Shaping a nanobody against a stress responsive protein from Pseudomonadota

A lysine set in a loop just after a glycine is the most distinctive residue of the site considered here, offering a positive charge, a long aliphatic stem and a backbone able to form hydrogen bonds. It belongs to a stress responsive protein from Pseudomonadota, represented by a sequence that may be a single domain. The binder is a nanobody (VHH). All structures and binding effects described here are computed, and none has been measured.

Target sequence: MIKHIVLWRLKNKADVARVKQELESMRGKIPGLLSLEVGVNFAESSPVDLGLYTEFSDRAALNAYSDHPVHVPVKQAVGGLIQDRWVLDYEV

Starting nanobody: DVQLQESGGGLVQAGGSLRLSCAASGSISDFYMVGWWRQAPGKEREFVARILDDGSILLADSVKGRFTISIDSAENTLALQMNRLKPEDTAVYYCFAYDEAVYWGQGTQVTVSS

The predicted pose of the binder on its target:
């Protein structure tokens, strides 16, 4: 089981709902993407505006997700809205 | 088993318009996602536009306001209306469909002269 977690700071906080919607459109549409959750930060001390939690069956599924035709348009739609991005990938 | 065929490519002057069409052997409405990608010489294939089965549309930033994507259910065709074309729009344009499997058309050349 591969866990892929991404945290973002957006250029404009007003875009949080839009980014969340675009990310959630991928739920259930990519082979090997087993779980997808998008959370919006509520902590005032955090530099993060929202995060993505995903689970993949294996590393091959995670690699296929990166350039998947469902994912690429979403990456491009949200990419211009992102100021900072942090990634954590780990296996359990 | 799914076949996609593009038409409508050609040579056009900068600022001009073209309309691409894509015919499918199966019903276009049965796919989760249909769209257009393009590939310029020496570059990787890049996303242009797509429609999901719920009707939601995304266009690449480079074509927003100039390109329109649509489905003609009666003719079972996917269309890309390309306006205010620029030399950087020169590419082979591929029709694309997805529903668990990926299907590509053969491509149609679009050349925009300055």
């Amino acid at each position: 089981m591969i866990k892929h977690i991404v945290l973002w700071r957006l250029k404009n906080k007003a875009d949080v709902a839009r980014v969340k919607q675009e990310l959630e459109s991928m739920r259930g549409k990519i082979p090997g993407l087993l779980s997808l959750e998008v959370g919006v930060n509520f902590a005032e001390s955090s530099p993060v505006d929202l995060g993505l939690y995903t689970e993949f069956s294996d590393r091959a599924a995670l690699n296929a997700y990166s350039d998947h035709p469902v994912h690429v348009p979403v990456k491009q739609a949200v990419g211009g809205l992102i100021q900072d991005r942090w990634v954590l990938d780990y296996e359990v | 088993d799914v076949q996609l065929q593009e038409s409508g490519g050609g040579l056009v002057q900068a600022g001009g318009s073209l309309r691409l069409s894509c015919a499918a052997s199966g019903s276009i409405s049965d796919f989760y996602m249909v769209g257009w990608w393009r590939q310029a010489p020496g570059k990787e294939r890049e996303f242009v536009a797509r429609i999901l089965d719920d009707g939601s549309i995304l266009l690449a930033d480079s074509v927003k306001g100039r390109f329109t994507i649509s489905i003609d259910s009666a003719e079972n065709t996917l269309a890309l209306q390309m306006n205010r074309l620029k030399p950087e729009d020169t590419a082979v344009y591929y029709c694309f469909a997805y529903d668990e499997a990926v299907y590509w058309g053969q491509g149609t050349q679009v050349t925009v002269s300055s």

Residues are numbered sequentially along each chain, not by an antibody scheme. The lysine is target Lys29, and the site also takes in a second loop, His68 to Val70, and helical residues including Glu22, Pro73 and Ala77. Every edit is made in the nanobody, and each mutant is compared with the template, the best design up to that point.

The edit p.Glu100Tyr, in CDR3, is predicted to boost binding. The glutamate has no lasting contact with the target, whereas the tyrosine hydrogen-bonds to the backbone of target Gly28 and lies against Lys29. A ring plausibly suits the lysine's aliphatic stem, turning an idle position into part of the interface. This mutant becomes the template.

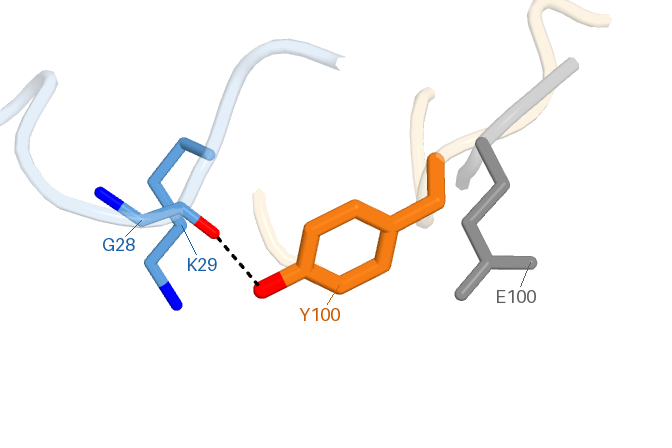
The p.Glu100Tyr edit beside target Gly28 and Lys29, with the old side chain gray, the new one orange and target residues blue. Here and below, any dashes link polar atoms that lie close in one sampled model; the text counts only contacts that most of the models share.

With p.Tyr98Phe, also in CDR3, computed binding goes down sharply. Tyr98 hydrogen-bonds to target His68 and the Lys29 backbone while resting against His68 and Val70. Phenylalanine touches all of these residues but forms neither bond, and the nanobody's Met33 and Leu58 lose contact with target Pro69 and Glu22, respectively. The hydroxyl appears to tie the two target loops to the binder, and Tyr98 stays.

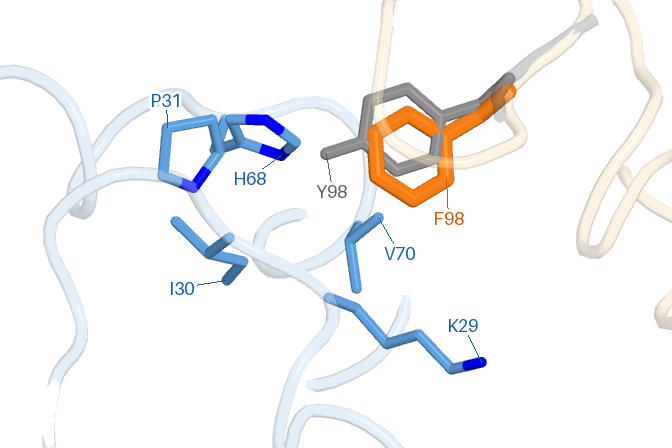
The p.Tyr98Phe edit among target Lys29, His68 and Val70.

The CDR3 mutant p.Val102Trp scores far below the template. Valine only grazes target Pro69, and with tryptophan the complex cannot be modelled reliably. The indole may be too bulky here, though there are no dependable contacts to confirm this.

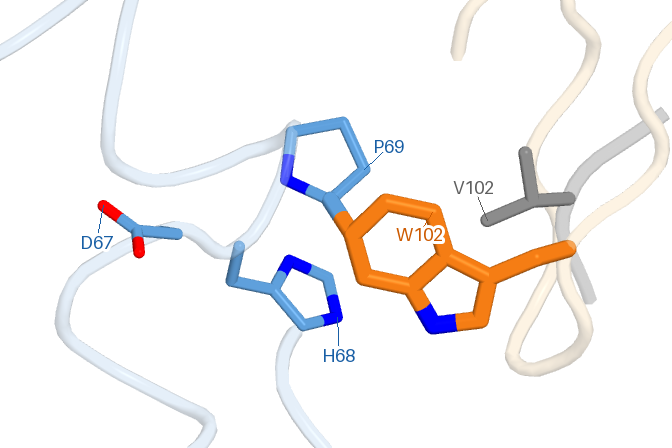
The p.Val102Trp edit near target Asp67, His68 and Pro69.

The modelled interaction gets stronger with p.Phe96Leu, in CDR3. In the template the phenylalanine makes only marginal contact with target Pro69, while leucine settles against it. The nanobody's framework Trp37 also exchanges target Val72 for Pro73. A smaller, branched side chain may let the surfaces fit more closely around these prolines. The edit is carried forward.

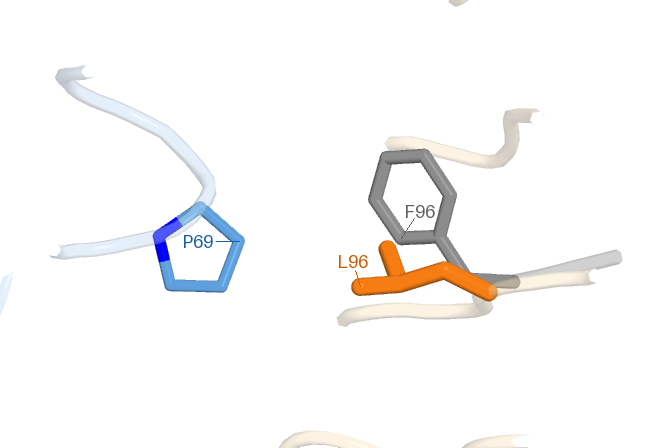
The p.Phe96Leu edit next to target Pro69.

Computed binding is about unchanged by p.Tyr100Phe. The hydrogen bond to target Gly28 disappears, but the ring lies along Gly28, Lys29 and Pro31. This suggests that the ring is what matters at position 100, or that its broader contact makes up for the lost bond. The template keeps its tyrosine.

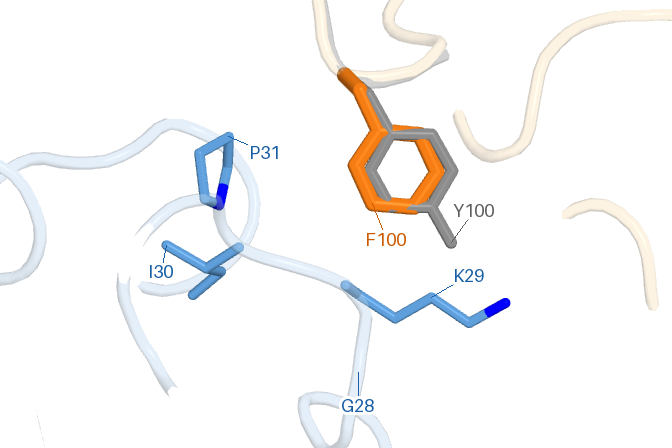
The p.Tyr100Phe edit alongside target Gly28, Lys29 and Pro31.

In CDR1, p.Tyr32Leu scores above the template. The tyrosine hydrogen-bonds to the backbone of target Ser25 and contacts Lys29 and Val70, while leucine merely brushes Lys29. Elsewhere, the nanobody's Asp53 gains a salt bridge with Lys29 and its Tyr100 reaches Pro31, although Leu96 and Val102 ease away from Pro69. The benefit is probably indirect, with removal of the ring letting the lysine find better partners. Leu32 joins Tyr100 and Leu96 in the template.

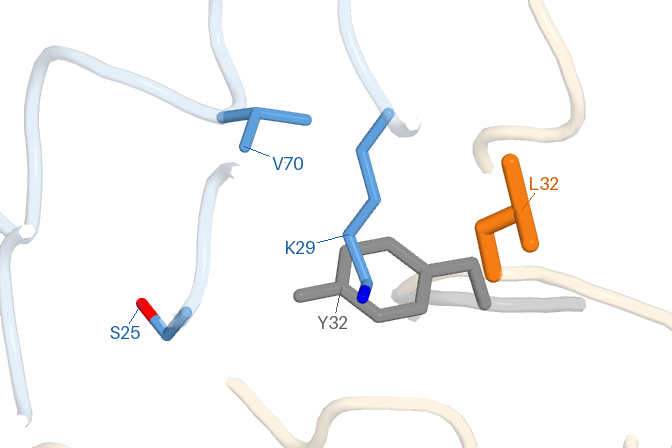
The p.Tyr32Leu edit facing target Ser25, Lys29 and Val70.

The edit p.Tyr98Arg is predicted to diminish binding greatly. The tyrosine's links to target Lys29, His68 and Val70 give way to a model with no trustworthy binding arrangement. A flexible, positive side chain seems a poor substitute for a rigid ring beside a lysine, but the contacts cannot establish the cause.

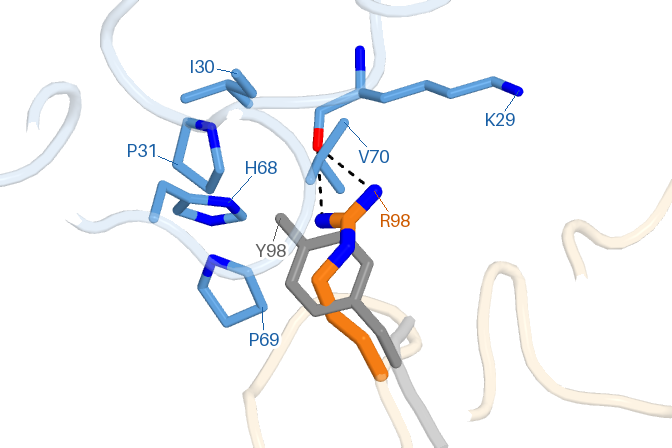
The p.Tyr98Arg edit in the neighbourhood of target Lys29, His68 and Val70.

The mutant p.Ala101Arg scores level with the template and is not adopted. Neither side chain engages the target consistently, so this CDR3 position probably faces away from the interface, where added length and charge matter little.

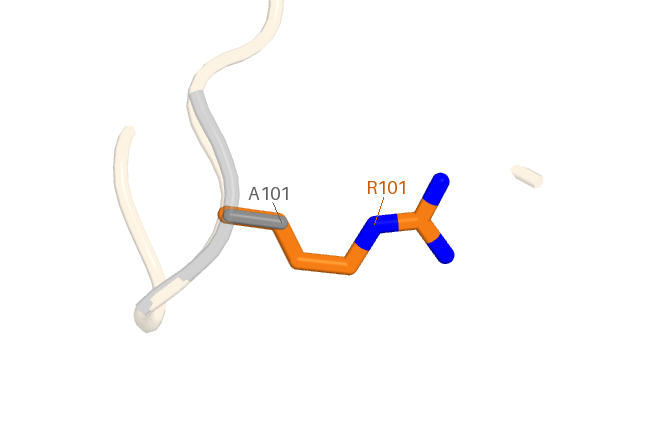
The p.Ala101Arg edit, with no target residue near enough to be drawn.

With p.Val102Ala, the modelled interaction stays much the same. Alanine, like valine, sits at the fringe of target Pro69. Taken with the tryptophan mutant, this suggests a position that contributes little but has limited room. Valine is retained.

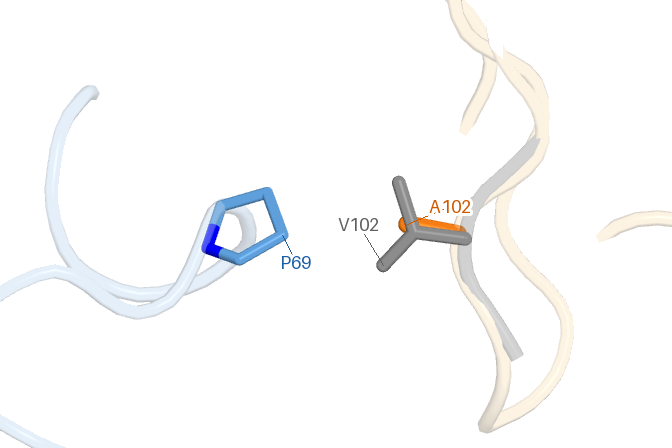
The p.Val102Ala edit close to target Pro69.

Computed binding goes down with p.Leu58Ala, in CDR2. Leucine spans target Glu22, Pro73 and Ala77, and alanine is too short to hold any of them. The likely cost is the loss of nonpolar cover over this helical patch.

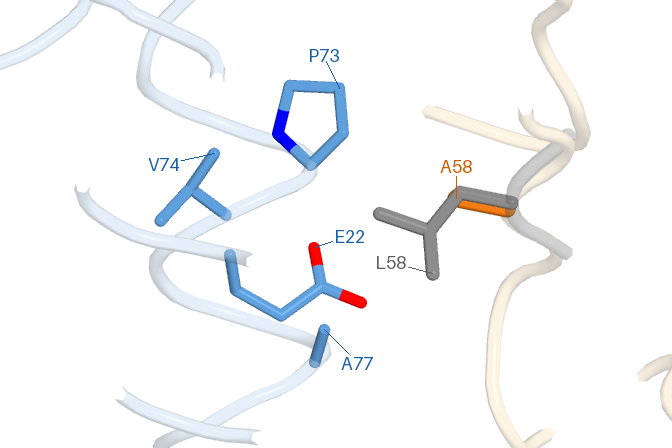
The p.Leu58Ala edit opposite target Glu22, Pro73 and Ala77.

The mutant p.Leu58Phe scores below the template. The ring keeps target Pro73 and Ala77 and adds Gln76, but it gives up Glu22, and the nanobody's Trp37 loses Pro73. Hydrophobicity alone thus seems insufficient, and leucine's size and shape appear to matter too.

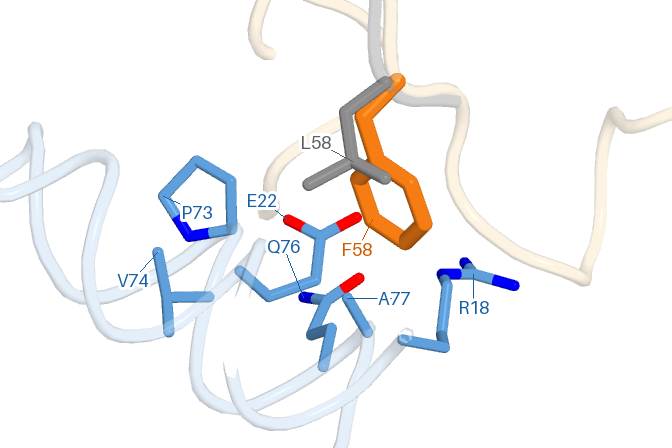
The p.Leu58Phe edit with target Glu22, Pro73, Gln76 and Ala77.

The modelled interaction gets much weaker with p.Tyr98Gln. Glutamine preserves the hydrogen bond to the backbone of target Lys29 but loses His68 and Val70. The nanobody's Tyr100 also lets go of Gly28, Lys29 and Pro31, and renewed contact of Leu96 and Val102 with Pro69 does not compensate. A polar tip without the ring is apparently as inadequate as the ring without its hydroxyl.

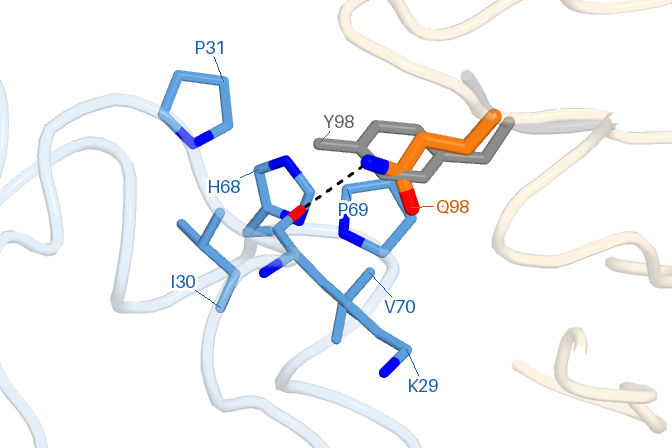
The p.Tyr98Gln edit amid target Lys29, Pro31, His68 and Val70.

In CDR2, p.Asp53Phe is predicted to diminish binding. The aspartate's salt bridge to target Lys29 is lost, and phenylalanine finds no stable contact in return. This position seems to serve the lysine's charge, which an aromatic ring does not replace.

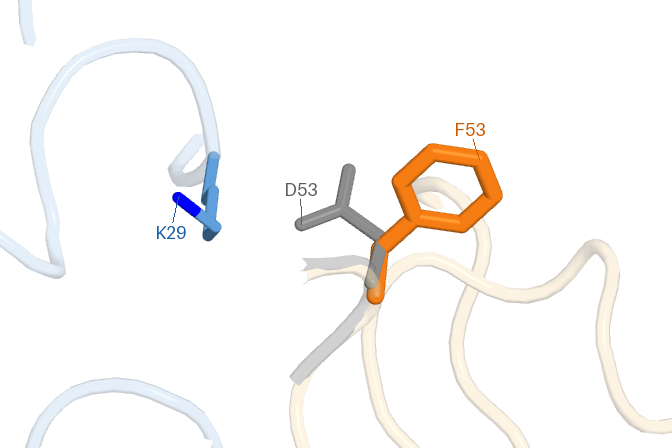
The p.Asp53Phe edit near target Lys29.

For the adjacent CDR2 edit p.Leu52Gln, computed binding goes down. Leucine lightly touches target Ser25 and Lys29, and glutamine makes fuller contact with Lys29, so the contacts do not explain the loss. One possibility is that a polar amide is poorly accommodated where it has no hydrogen bond to the target.

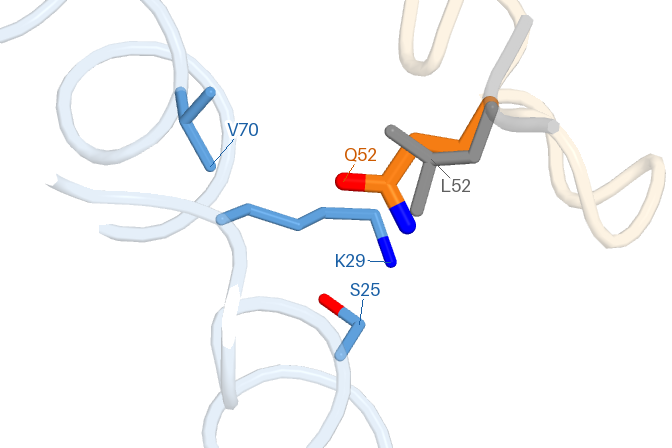
The p.Leu52Gln edit beside target Ser25, Lys29 and Val70.

The mutant p.Leu58Glu scores far below the template. Of leucine's contacts only that with target Ala77 survives, and the new carboxylate sits close to that of Glu22. Repulsion probably compounds the loss of cover over Pro73.

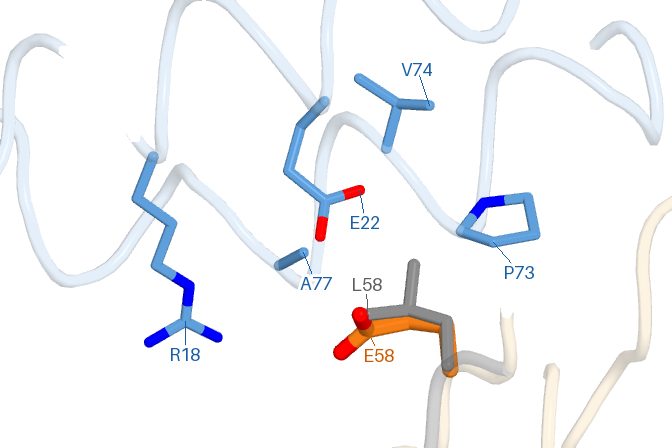
The p.Leu58Glu edit near target Glu22, Pro73 and Ala77.

With p.Leu96Tyr, the modelled interaction gets weaker. Both side chains only skim target Pro69 in this background, but the nanobody's Trp37 leaves Pro69 and Pro73 and returns to Val72, which it also touches when position 96 is phenylalanine. An aromatic ring here thus appears to act through Trp37, keeping it from its better placement.

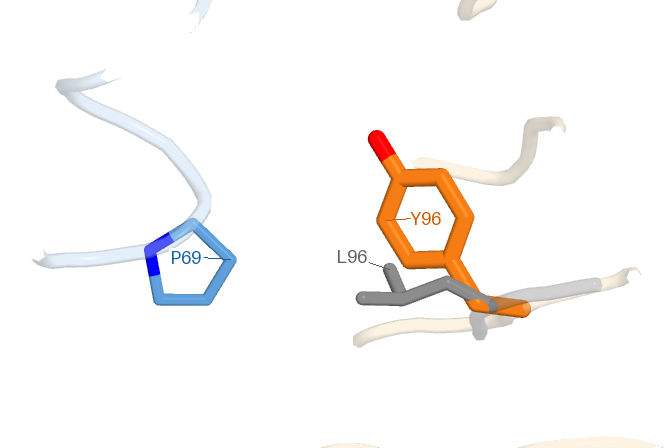
The p.Leu96Tyr edit adjacent to target Pro69.

The edit p.Asp53Glu is predicted to leave binding essentially as it is. The salt bridge with target Lys29 fades to a slight contact. Since phenylalanine is unfavorable here and glutamate is tolerated, a negative charge near the lysine may matter more than an exact pairing. The template keeps Asp53.

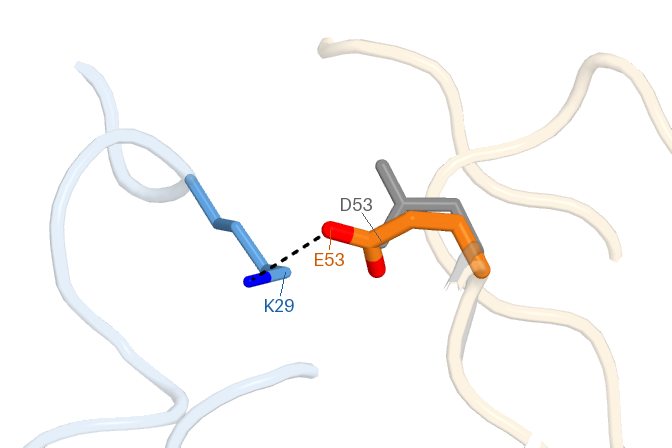
The p.Asp53Glu edit next to target Lys29.

Computed binding goes down steeply with p.Leu58Gln. Glutamine still contacts target Pro73 and Ala77 and even hydrogen-bonds to the Pro73 backbone, while losing Glu22. Because a neutral amide fares poorly just as glutamate does, charge repulsion cannot be the whole story, and the patch seems to disfavor polar groups generally.

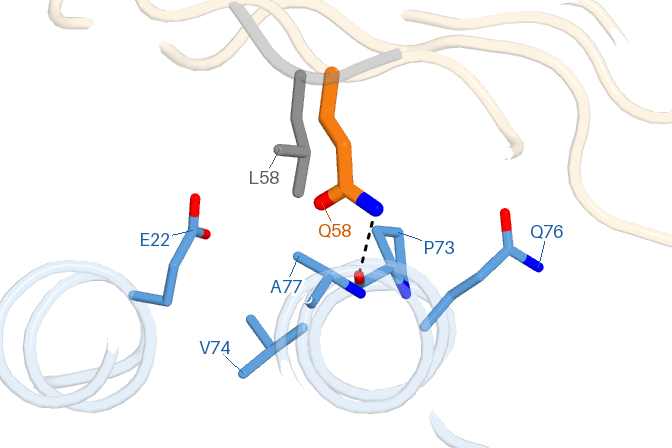
The p.Leu58Gln edit against target Glu22, Pro73 and Ala77.

The mutant p.Tyr98Trp scores far below the template. Where tyrosine bridges target Lys29, His68 and Val70, tryptophan leaves the placement of the nanobody uncertain. The indole offers both a ring and a hydrogen-bond donor, but presumably in the wrong size and geometry.

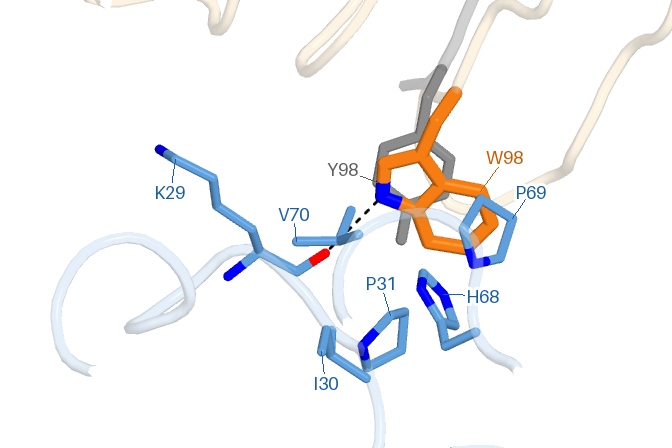
The p.Tyr98Trp edit surrounded by target Lys29, Pro31, His68 and Val70.

The best design overall is p.Tyr32Leu/p.Phe96Leu/p.Glu100Tyr. It scores far above the starting nanobody, and its interface is predicted with confidence.

Final nanobody: DVQLQESGGGLVQAGGSLRLSCAASGSISDFLMVGWWRQAPGKEREFVARILDDGSILLADSVKGRFTISIDSAENTLALQMNRLKPEDTAVYYCLAYDYAVYWGQGTQVTVSS

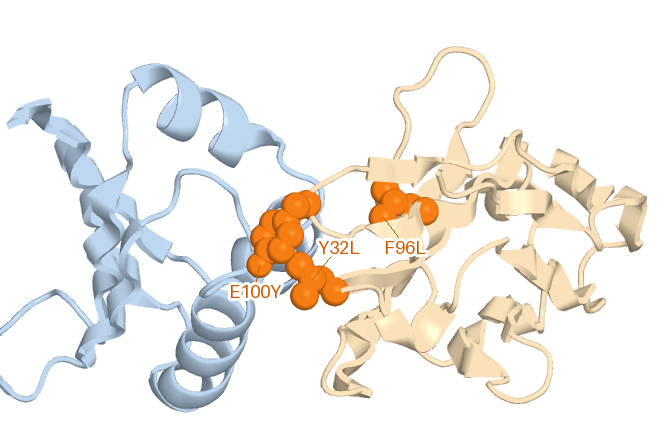
The whole final complex, with the target pale blue, the nanobody pale orange and the side chains that differ from the start shown as orange spheres.

The predictions favor a binder that surrounds target Lys29 and covers the neighbouring prolines with nonpolar side chains. Nanobody position 98 calls for tyrosine, whose ring and hydroxyl together join the Lys29 backbone to His68 and Val70. Position 100 suits either tyrosine or phenylalanine along Lys29 and Pro31, and position 53 an acidic residue near the lysine's charge. Position 58 favors leucine across Glu22, Pro73 and Ala77. The nanobody's Met33, Trp37 and Phe47 cover the target from Pro69 to Gln76, and its Arg50 pairs with Glu22 in the final model, though none of these is tested by an edit.

The predictions argue against replacing Tyr98, against polar, very small or aromatic residues at position 58, and against phenylalanine at 53, glutamine at 52 and tryptophan at 102. At positions 32 and 96 they prefer leucine to the aromatic residues tried, apparently because it lets neighbouring side chains meet the target more favorably.